Biochemist: The nanobody covers a helical surface and a neighbouring loop and strand on its target, an ABM domain-containing protein.

The target sequence is: MNLRVGRRTGFMIPNPADTKNPSKTRGENMFARVTTLPFLVEKYDEGVRIFKESVVPAAKAQKGFRAAFLLGNRKDGRGLALTFWDDEASAVANEENLYYQEQLIKFLPNFTSDPIREGFEVVVEAR

The starting nanobody is: QVQLQESGGGLVQAGGSLRLSCAVSGSIENIIANGWYRQAPGKQREFVASILPSGSTFYRDSVKGRFTISRDNAKNTVYLQMNSLKPEDTAVYYCNALVTYRSPNDRFKIYWGQGTQVTVSS

Computed backbone of the complex, before any changes:
């Protein structure tokens, strides 16, 4: 019966700082919350207003908030709310404190269909 | 599936009061918000009030202090007590339920009642 234990042999890194991944120190593993906002075309501007005037200020008050974007297609009313957080725990916390529900209920009469919310780790960032 | 039935609308003089009721039935276990919305002739449907399972309540600014949303869990009924009514409150009032289903992402379903007319005469 042979059990082999993995071990590090003969490899030394003299400067630990060279092995650190800078993307893993600050802002790494941002977490995105993506929510569909399927606006009626005639209610598109009202949806944008609610996001700008209510969602954004409230989101900025939450711990871990990094950024928010509302993507929109005026031709068919499709909206996509993107919020970015320091990490998944920060995003989940705003859901657990009922903050998310408070914002979503303001949009309900403006939708053509039911919204979907998804979470994503930000794996590539470029500016 | 969730079914919603409003009642309690009618004609009332300005300054008067009405209480709307919304009987909620069906698969109520996943409701994450109950609410009241209204639509006046020629206007868009707008938010009025909402109550969460926690008991937290939210109101449109123009009705704060005059309207109160509440829920009787034993009767599965949501109420809207409307006091100090104004002609501007004239509308069809709709109750709704926001339901969540998880698989594999959060999906929401919005159920609407048929509406009840509230008319406030000056």
């Amino acid at each position: 019966m042979n059990l082999r234990v993995g071990r590090r042999t003969g490899f030394m890194i003299p400067n630990p700082a060279d092995t650190k991944n800078p993307s893993k120190t600050r802002g790494e593993n941002m977490f995105a919350r993506v929510t569909t906002l399927p606006f009626l075309v005639e209610k598109y501007d009202e949806g944008v207003r609610i996001f700008k005037e209510s969602v954004v200020p409230a989101a900025k008050a939450q711990k871990g908030f990094r950024a928010a974007f509302l993507l929109g297609n005026r031709k068919d009313g499709r909206g996509l709310a993107l919020t970015f957080w320091d990490d998944e725990a920060s995003a989940v916390a705003n859901e657990e404190n009922l903050y998310y529900q408070e914002q979503l209920i303001k949009f309900l009469p403006n939708f053509t269909s039911d919204p979907i919310r998804e979470g994503f780790e930000v794996v590539v960032e470029a500016r | 599936q969730v079914q919603l039935q409003e009642s309690g609308g009618g004609l009332v003089q300005a300054g008067g009061s009405l209480r709307l009721s919304c009987a909620v039935s069906g698969s109520i276990e996943n409701i994450i918000a109950n609410g009241w919305y209204r639509q006046a002739p020629g206007k868009q449907r707008e938010f009025v009030a909402s109550i969460l399972p926690s008991g937290s309540t939210f109101y449109r600014d123009s009705v704060k202090g005059r309207f109160t949303i509440s829920r009787d869990n034993a009767k599965n009924t949501v109420y809207l007590q409307m006091n100090s009514l104004k002609p501007e409150d004239t509308a069809v009032y709709y109750c709704n339920a926001l339901v969540t289903y998880r698989s594999p992402n959060d999906r929401f379903k919005i159920y609407w009642g048929q509406g009840t007319q509230v008319t406030v005469s000056s």

Structural biologist: All structures and binding effects here are computed predictions, not experimental measurements. Each design is compared with the parent sequence, the best so far. Numbering runs sequentially along each chain, without an antibody scheme.

Biochemist: What happens with p.Leu52Arg in CDR2 and p.Asn105Val in CDR3?

Structural biologist: There is a large predicted loss. Originally, binder Leu52 rests against target Leu98 and Gln101, and binder Asn105 hydrogen-bonds to target Glu118. The variant cannot be placed reliably, and this pairing does not separate the substitutions' effects.

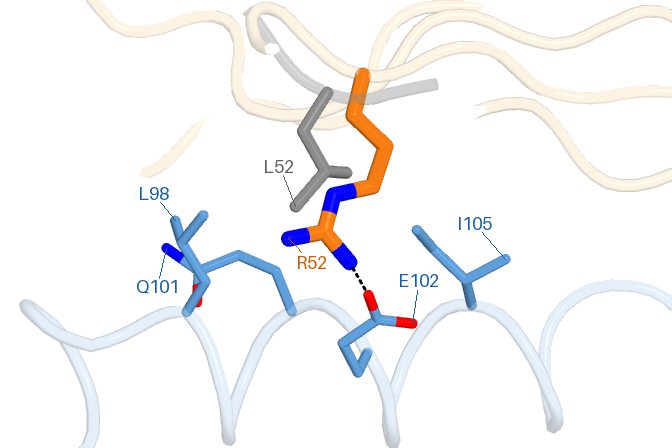
Binder p.Leu52Arg is shown with the old side chain gray, the new one orange, and target Leu98, Gln101, Glu102 and Ile105 blue. In every panel, a dashed line is a polar contact in that particular model; only those that persist from model to model count as bonds in the text.

Biochemist: And p.Ser56Thr in CDR2?

Structural biologist: Predicted binding is essentially unchanged. Serine grazes target Leu98, and threonine, with its extra methyl group, makes fuller contact to no evident benefit. The parent sequence stays.

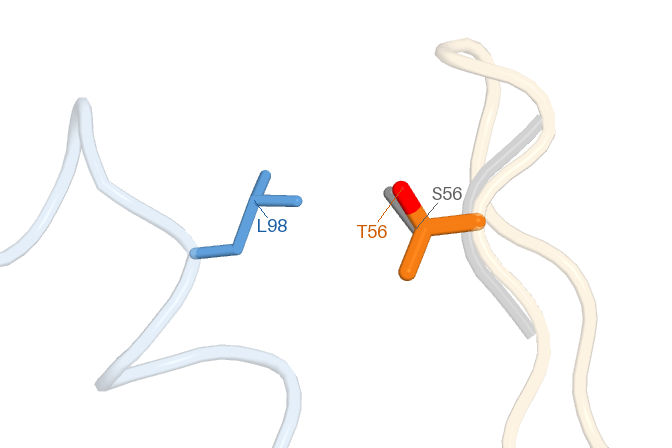
Binder p.Ser56Thr is shown beside target Leu98.

Biochemist: What about p.Ile110Met in CDR3?

Structural biologist: Predicted binding is reduced. Binder Ile110 nestles against target Leu108 and Pro115, while its backbone hydrogen-bonds to target Asp114. Flexible methionine may fit there less well than branched isoleucine, though there is no dependable pose to check.

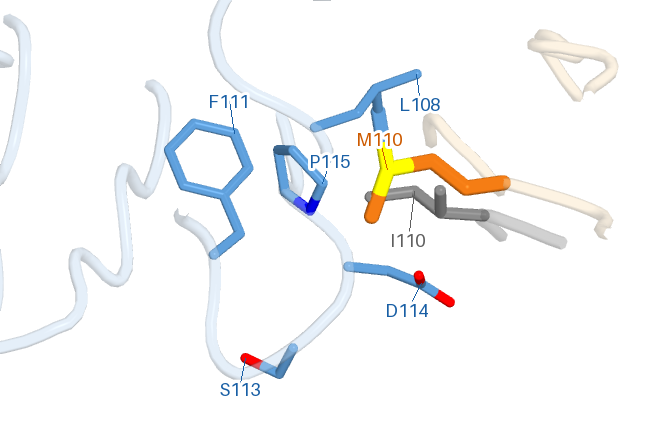
Binder p.Ile110Met appears with target Leu108, Phe111, Asp114 and Pro115.

Biochemist: How do p.Ile32Leu in CDR1 and p.Phe108Arg in CDR3 fare together?

Structural biologist: They bring a large predicted loss. Binder Ile32 only brushes target Gln101, but binder Phe108 lies against target Tyr100, Leu104, Pro115 and Arg117. A positive charge plausibly clashes with that largely hydrophobic site and its arginine. However, the new pose is uncertain and neither substitution is isolated.

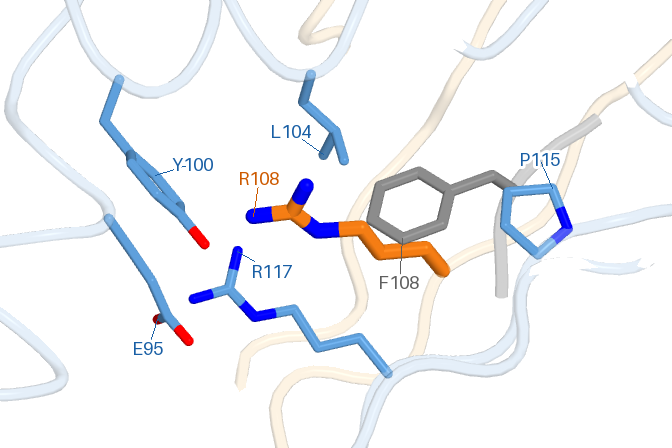
Binder p.Phe108Arg is drawn among target Tyr100, Leu104, Pro115 and Arg117.

Biochemist: What of p.Ala33Leu in CDR1 with p.Ser54Asn in CDR2?

Structural biologist: This design has reduced predicted binding. Glancing contacts become closer, binder Leu33 with target Ile105 and binder Asn54 with target Leu98. Meanwhile the binder's own Leu98 loses touch with target Leu108, so added bulk may disturb nearby packing.

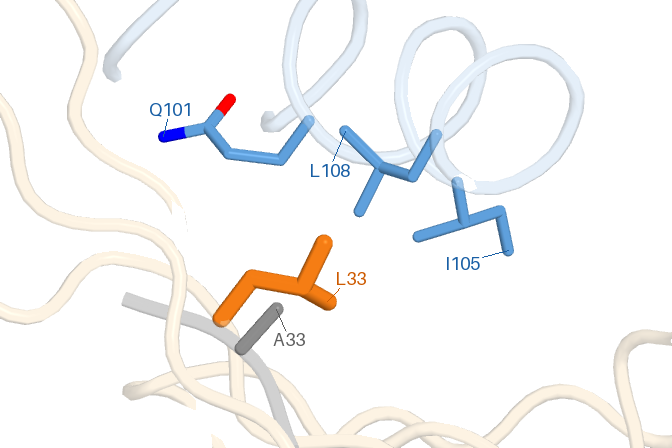
Binder p.Ala33Leu appears with target Gln101, Ile105 and Leu108.

Biochemist: What does p.Leu52Arg do alone?

Structural biologist: It gives a predicted loss, again without a trustworthy pose. Leucine's contact with target Leu98 and Gln101 probably suits a nonpolar side chain better than a long, charged one.

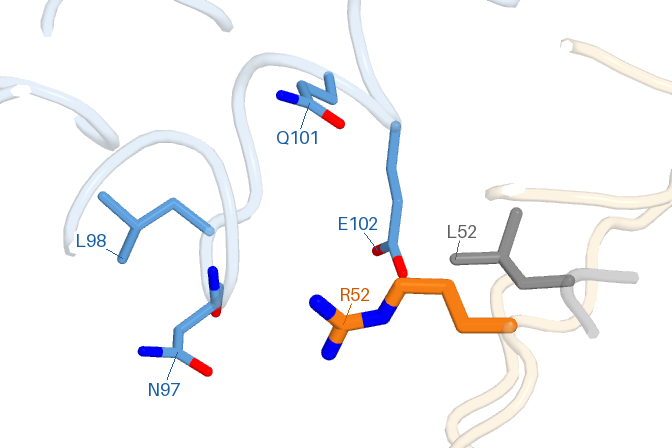
Binder p.Leu52Arg is shown with target Asn97, Leu98, Gln101 and Glu102.

Biochemist: And p.Asn105Val alone?

Structural biologist: Predicted binding is improved, and this becomes the parent sequence. Valine gives up the hydrogen bond to target Glu118 but still leans on that residue and also reaches target Ile116. Nonpolar contact with this strand seems to outweigh both the missing bond and binder Leu52's lost contact with target Gln101.

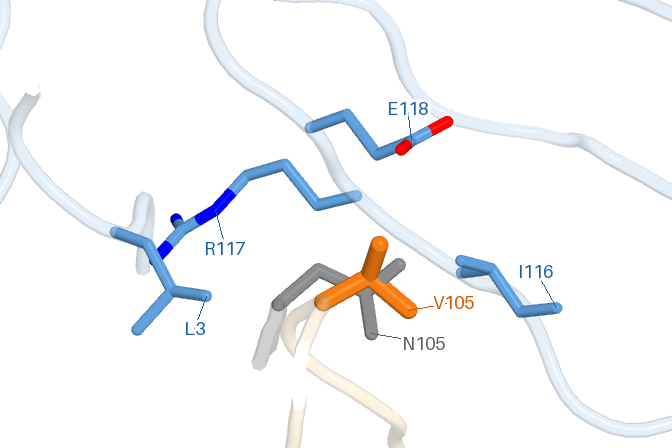
Binder p.Asn105Val is drawn beside target Ile116, Arg117 and Glu118.

Biochemist: What follows from p.Asp106Ile, next door in CDR3?

Structural biologist: A predicted loss follows. Isoleucine keeps the backbone hydrogen bond and packing with target Arg117 but cannot form aspartate's salt bridge, which is the likely cost. Other contacts rearrange too: target Ile105 gains binder Ala33 and loses binder Phe58.

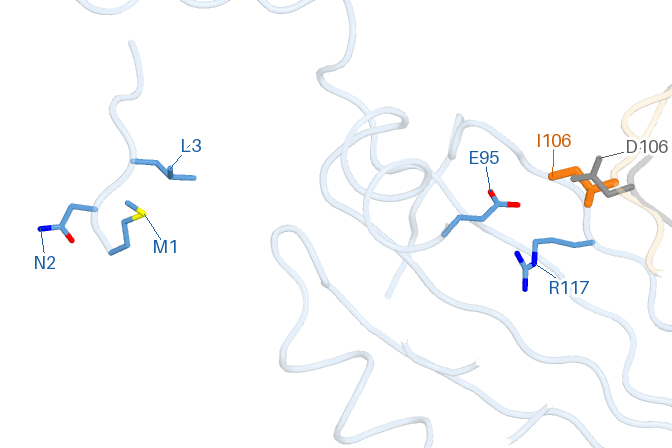
Binder p.Asp106Ile appears with target Glu95 and Arg117.

Biochemist: How about p.Leu98Tyr in the binder's CDR3?

Structural biologist: It reduces predicted binding. Tyrosine still meets target Leu108, but the nanobody shifts. Despite new contacts elsewhere, binder Tyr37 loses its hydrogen bond to the target Ile105 backbone and its contact with target Pro109. The ring may be too bulky for the original arrangement.

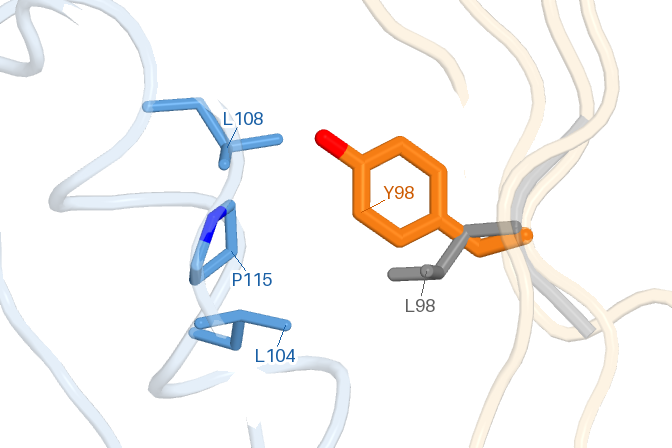
Binder p.Leu98Tyr is shown with target Leu104, Leu108 and Pro115, the old binder overlaid on the new pose.

Biochemist: And p.Phe58Ile in CDR2 with p.Arg102Met in CDR3?

Structural biologist: Predicted binding is sharply reduced. Binder residue 58 touches target Glu102 and Ile105 both before and after, while binder residue 102 has no stable partner in either form. The contacts do not explain this result.

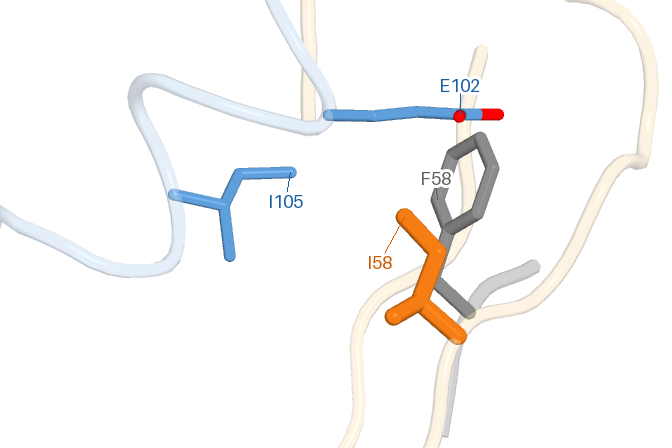
Binder p.Phe58Ile is drawn beside target Glu102 and Ile105.

Biochemist: What comes of p.Ala33Ser in CDR1 with p.Thr100Gln in CDR3?

Structural biologist: The pair gives a large predicted gain, and both join the parent sequence. Serine, like alanine, only skims target Ile105. Glutamine lightly touches target Glu95 and Arg117, whereas threonine has no lasting contact. Binder Arg102 now forms a salt bridge with target Glu95, which may explain the gain, though neither substitution can take sole credit.

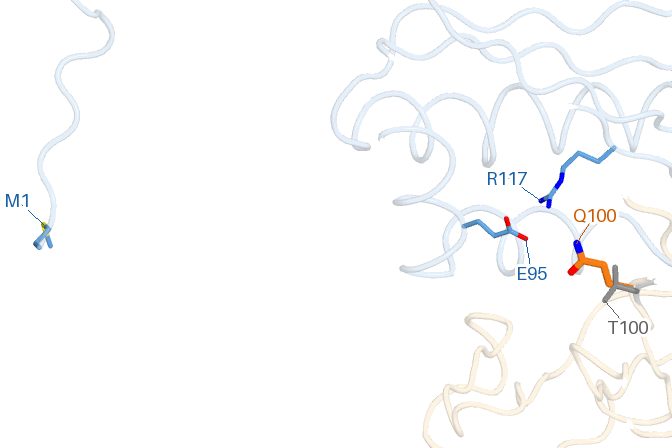
Binder p.Thr100Gln appears with target Met1, Glu95 and Arg117.

Biochemist: What about p.Ser33Glu at that CDR1 position?

Structural biologist: The predicted loss is large. Glutamate presses against target Ile105, which serine hardly reaches. A larger, charged side chain probably sits poorly against this hydrophobic part of the helix.

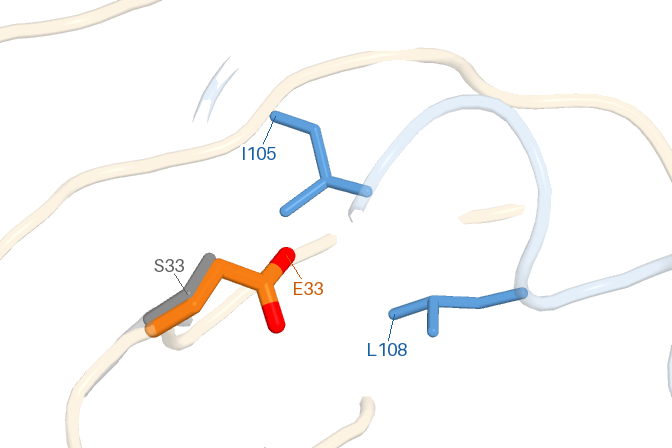
Binder p.Ser33Glu is shown beside target Ile105 and Leu108.

Biochemist: How does p.Asp106Gln in CDR3 fare?

Structural biologist: Predicted binding is reduced. Glutamine keeps the backbone pairing and hydrogen-bonds to target Glu95 and Arg117, but the salt bridge disappears. Binder Leu52 also loses target Leu98, and binder Val105 loses target Ile116. Neutral hydrogen bonds apparently do not replace aspartate's charge.

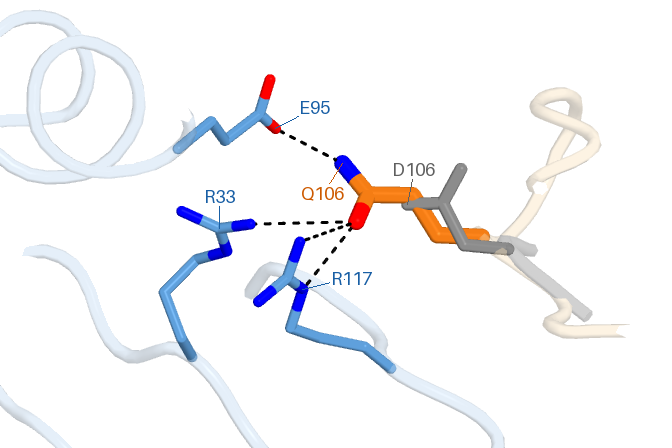
Binder p.Asp106Gln is drawn with target Arg33, Glu95 and Arg117.

Biochemist: And p.Arg102Tyr with p.Asp106Glu, both in CDR3?

Structural biologist: This design shows a predicted loss. Tyrosine forfeits arginine's salt bridge to target Glu95 and finds no steady partner. Glutamate preserves the bridge to target Arg117, but its longer side chain brings negative charge near target Glu95. Either change could be responsible.

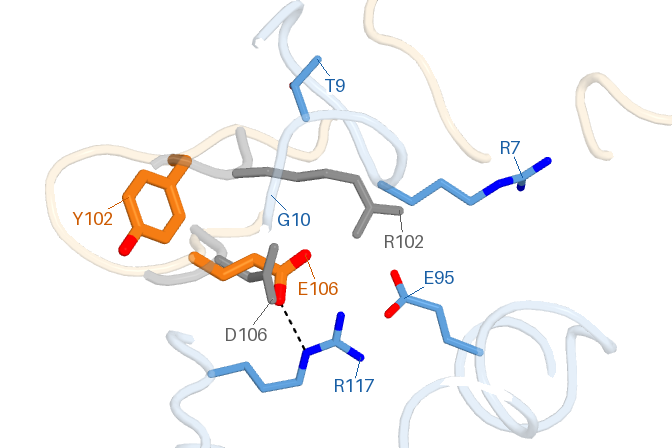
Binder p.Arg102Tyr and p.Asp106Glu appear with target Glu95 and Arg117, the old binder overlaid on the new pose.

Biochemist: What does p.Ser54Asn in CDR2 do by itself?

Structural biologist: It leaves predicted binding about the same and is not kept. Both side chains merely graze target Leu98. That points to p.Ala33Leu in the earlier paired loss, although the parent sequence differs.

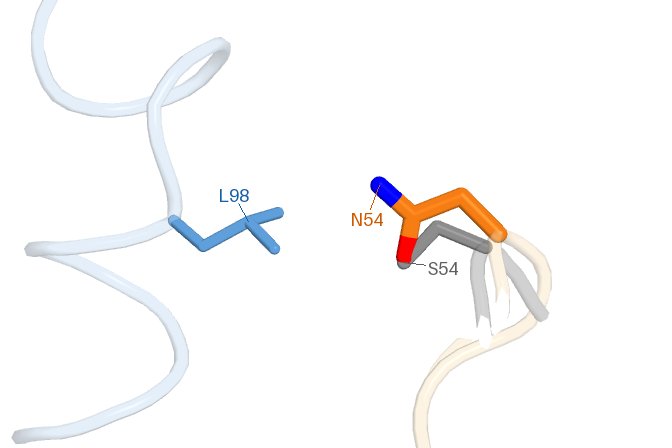
Binder p.Ser54Asn is shown beside target Leu98.

Biochemist: Which design is best overall?

Structural biologist: The one carrying p.Ala33Ser, p.Thr100Gln and p.Asn105Val, with a large predicted gain over the start and a confidently modelled interface.

Its sequence is: QVQLQESGGGLVQAGGSLRLSCAVSGSIENIISNGWYRQAPGKQREFVASILPSGSTFYRDSVKGRFTISRDNAKNTVYLQMNSLKPEDTAVYYCNALVQYRSPVDRFKIYWGQGTQVTVSS

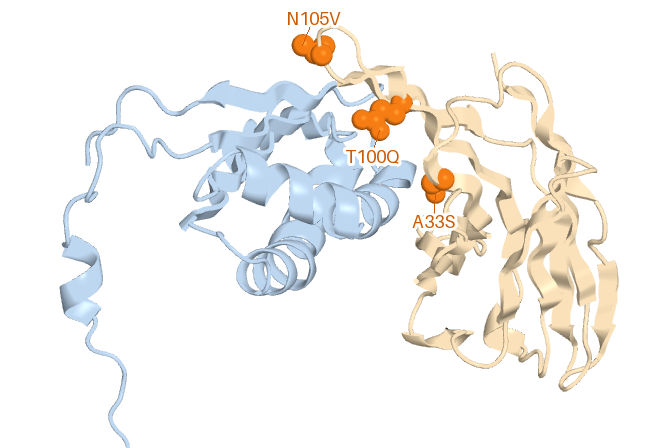
The whole final complex shows the target pale blue, the binder pale orange, and side chains that differ from the start as orange spheres.

Biochemist: So what does this target want from a binder?

Structural biologist: The predictions favor hydrophobic and aromatic cover for target Leu98, Leu104, Ile105, Leu108, Pro109 and Pro115. The binder supplies it through Leu52, Phe58, Leu98, Phe108 and Ile110, alongside the unvaried framework residues Tyr37, Phe47 and Trp112.

Along the target's loop and strand, they favor CDR3 backbone hydrogen bonds, nonpolar valine at binder position 105 and short, acidic aspartate at 106, facing target Arg117. Binder Arg102 and Lys109 add salt bridges to target Glu95 and Asp114, respectively. A small residue at binder position 33 is favored, with serine there and glutamine at 100 supported only as a pair.

On the binder, the predictions argue against arginine at 52, glutamate at 33, tyrosine at 98, methionine at 110 and removing the charge at 106. Paired substitutions also cast doubt on leucine at 33 and on replacing Phe58, Arg102 or Phe108.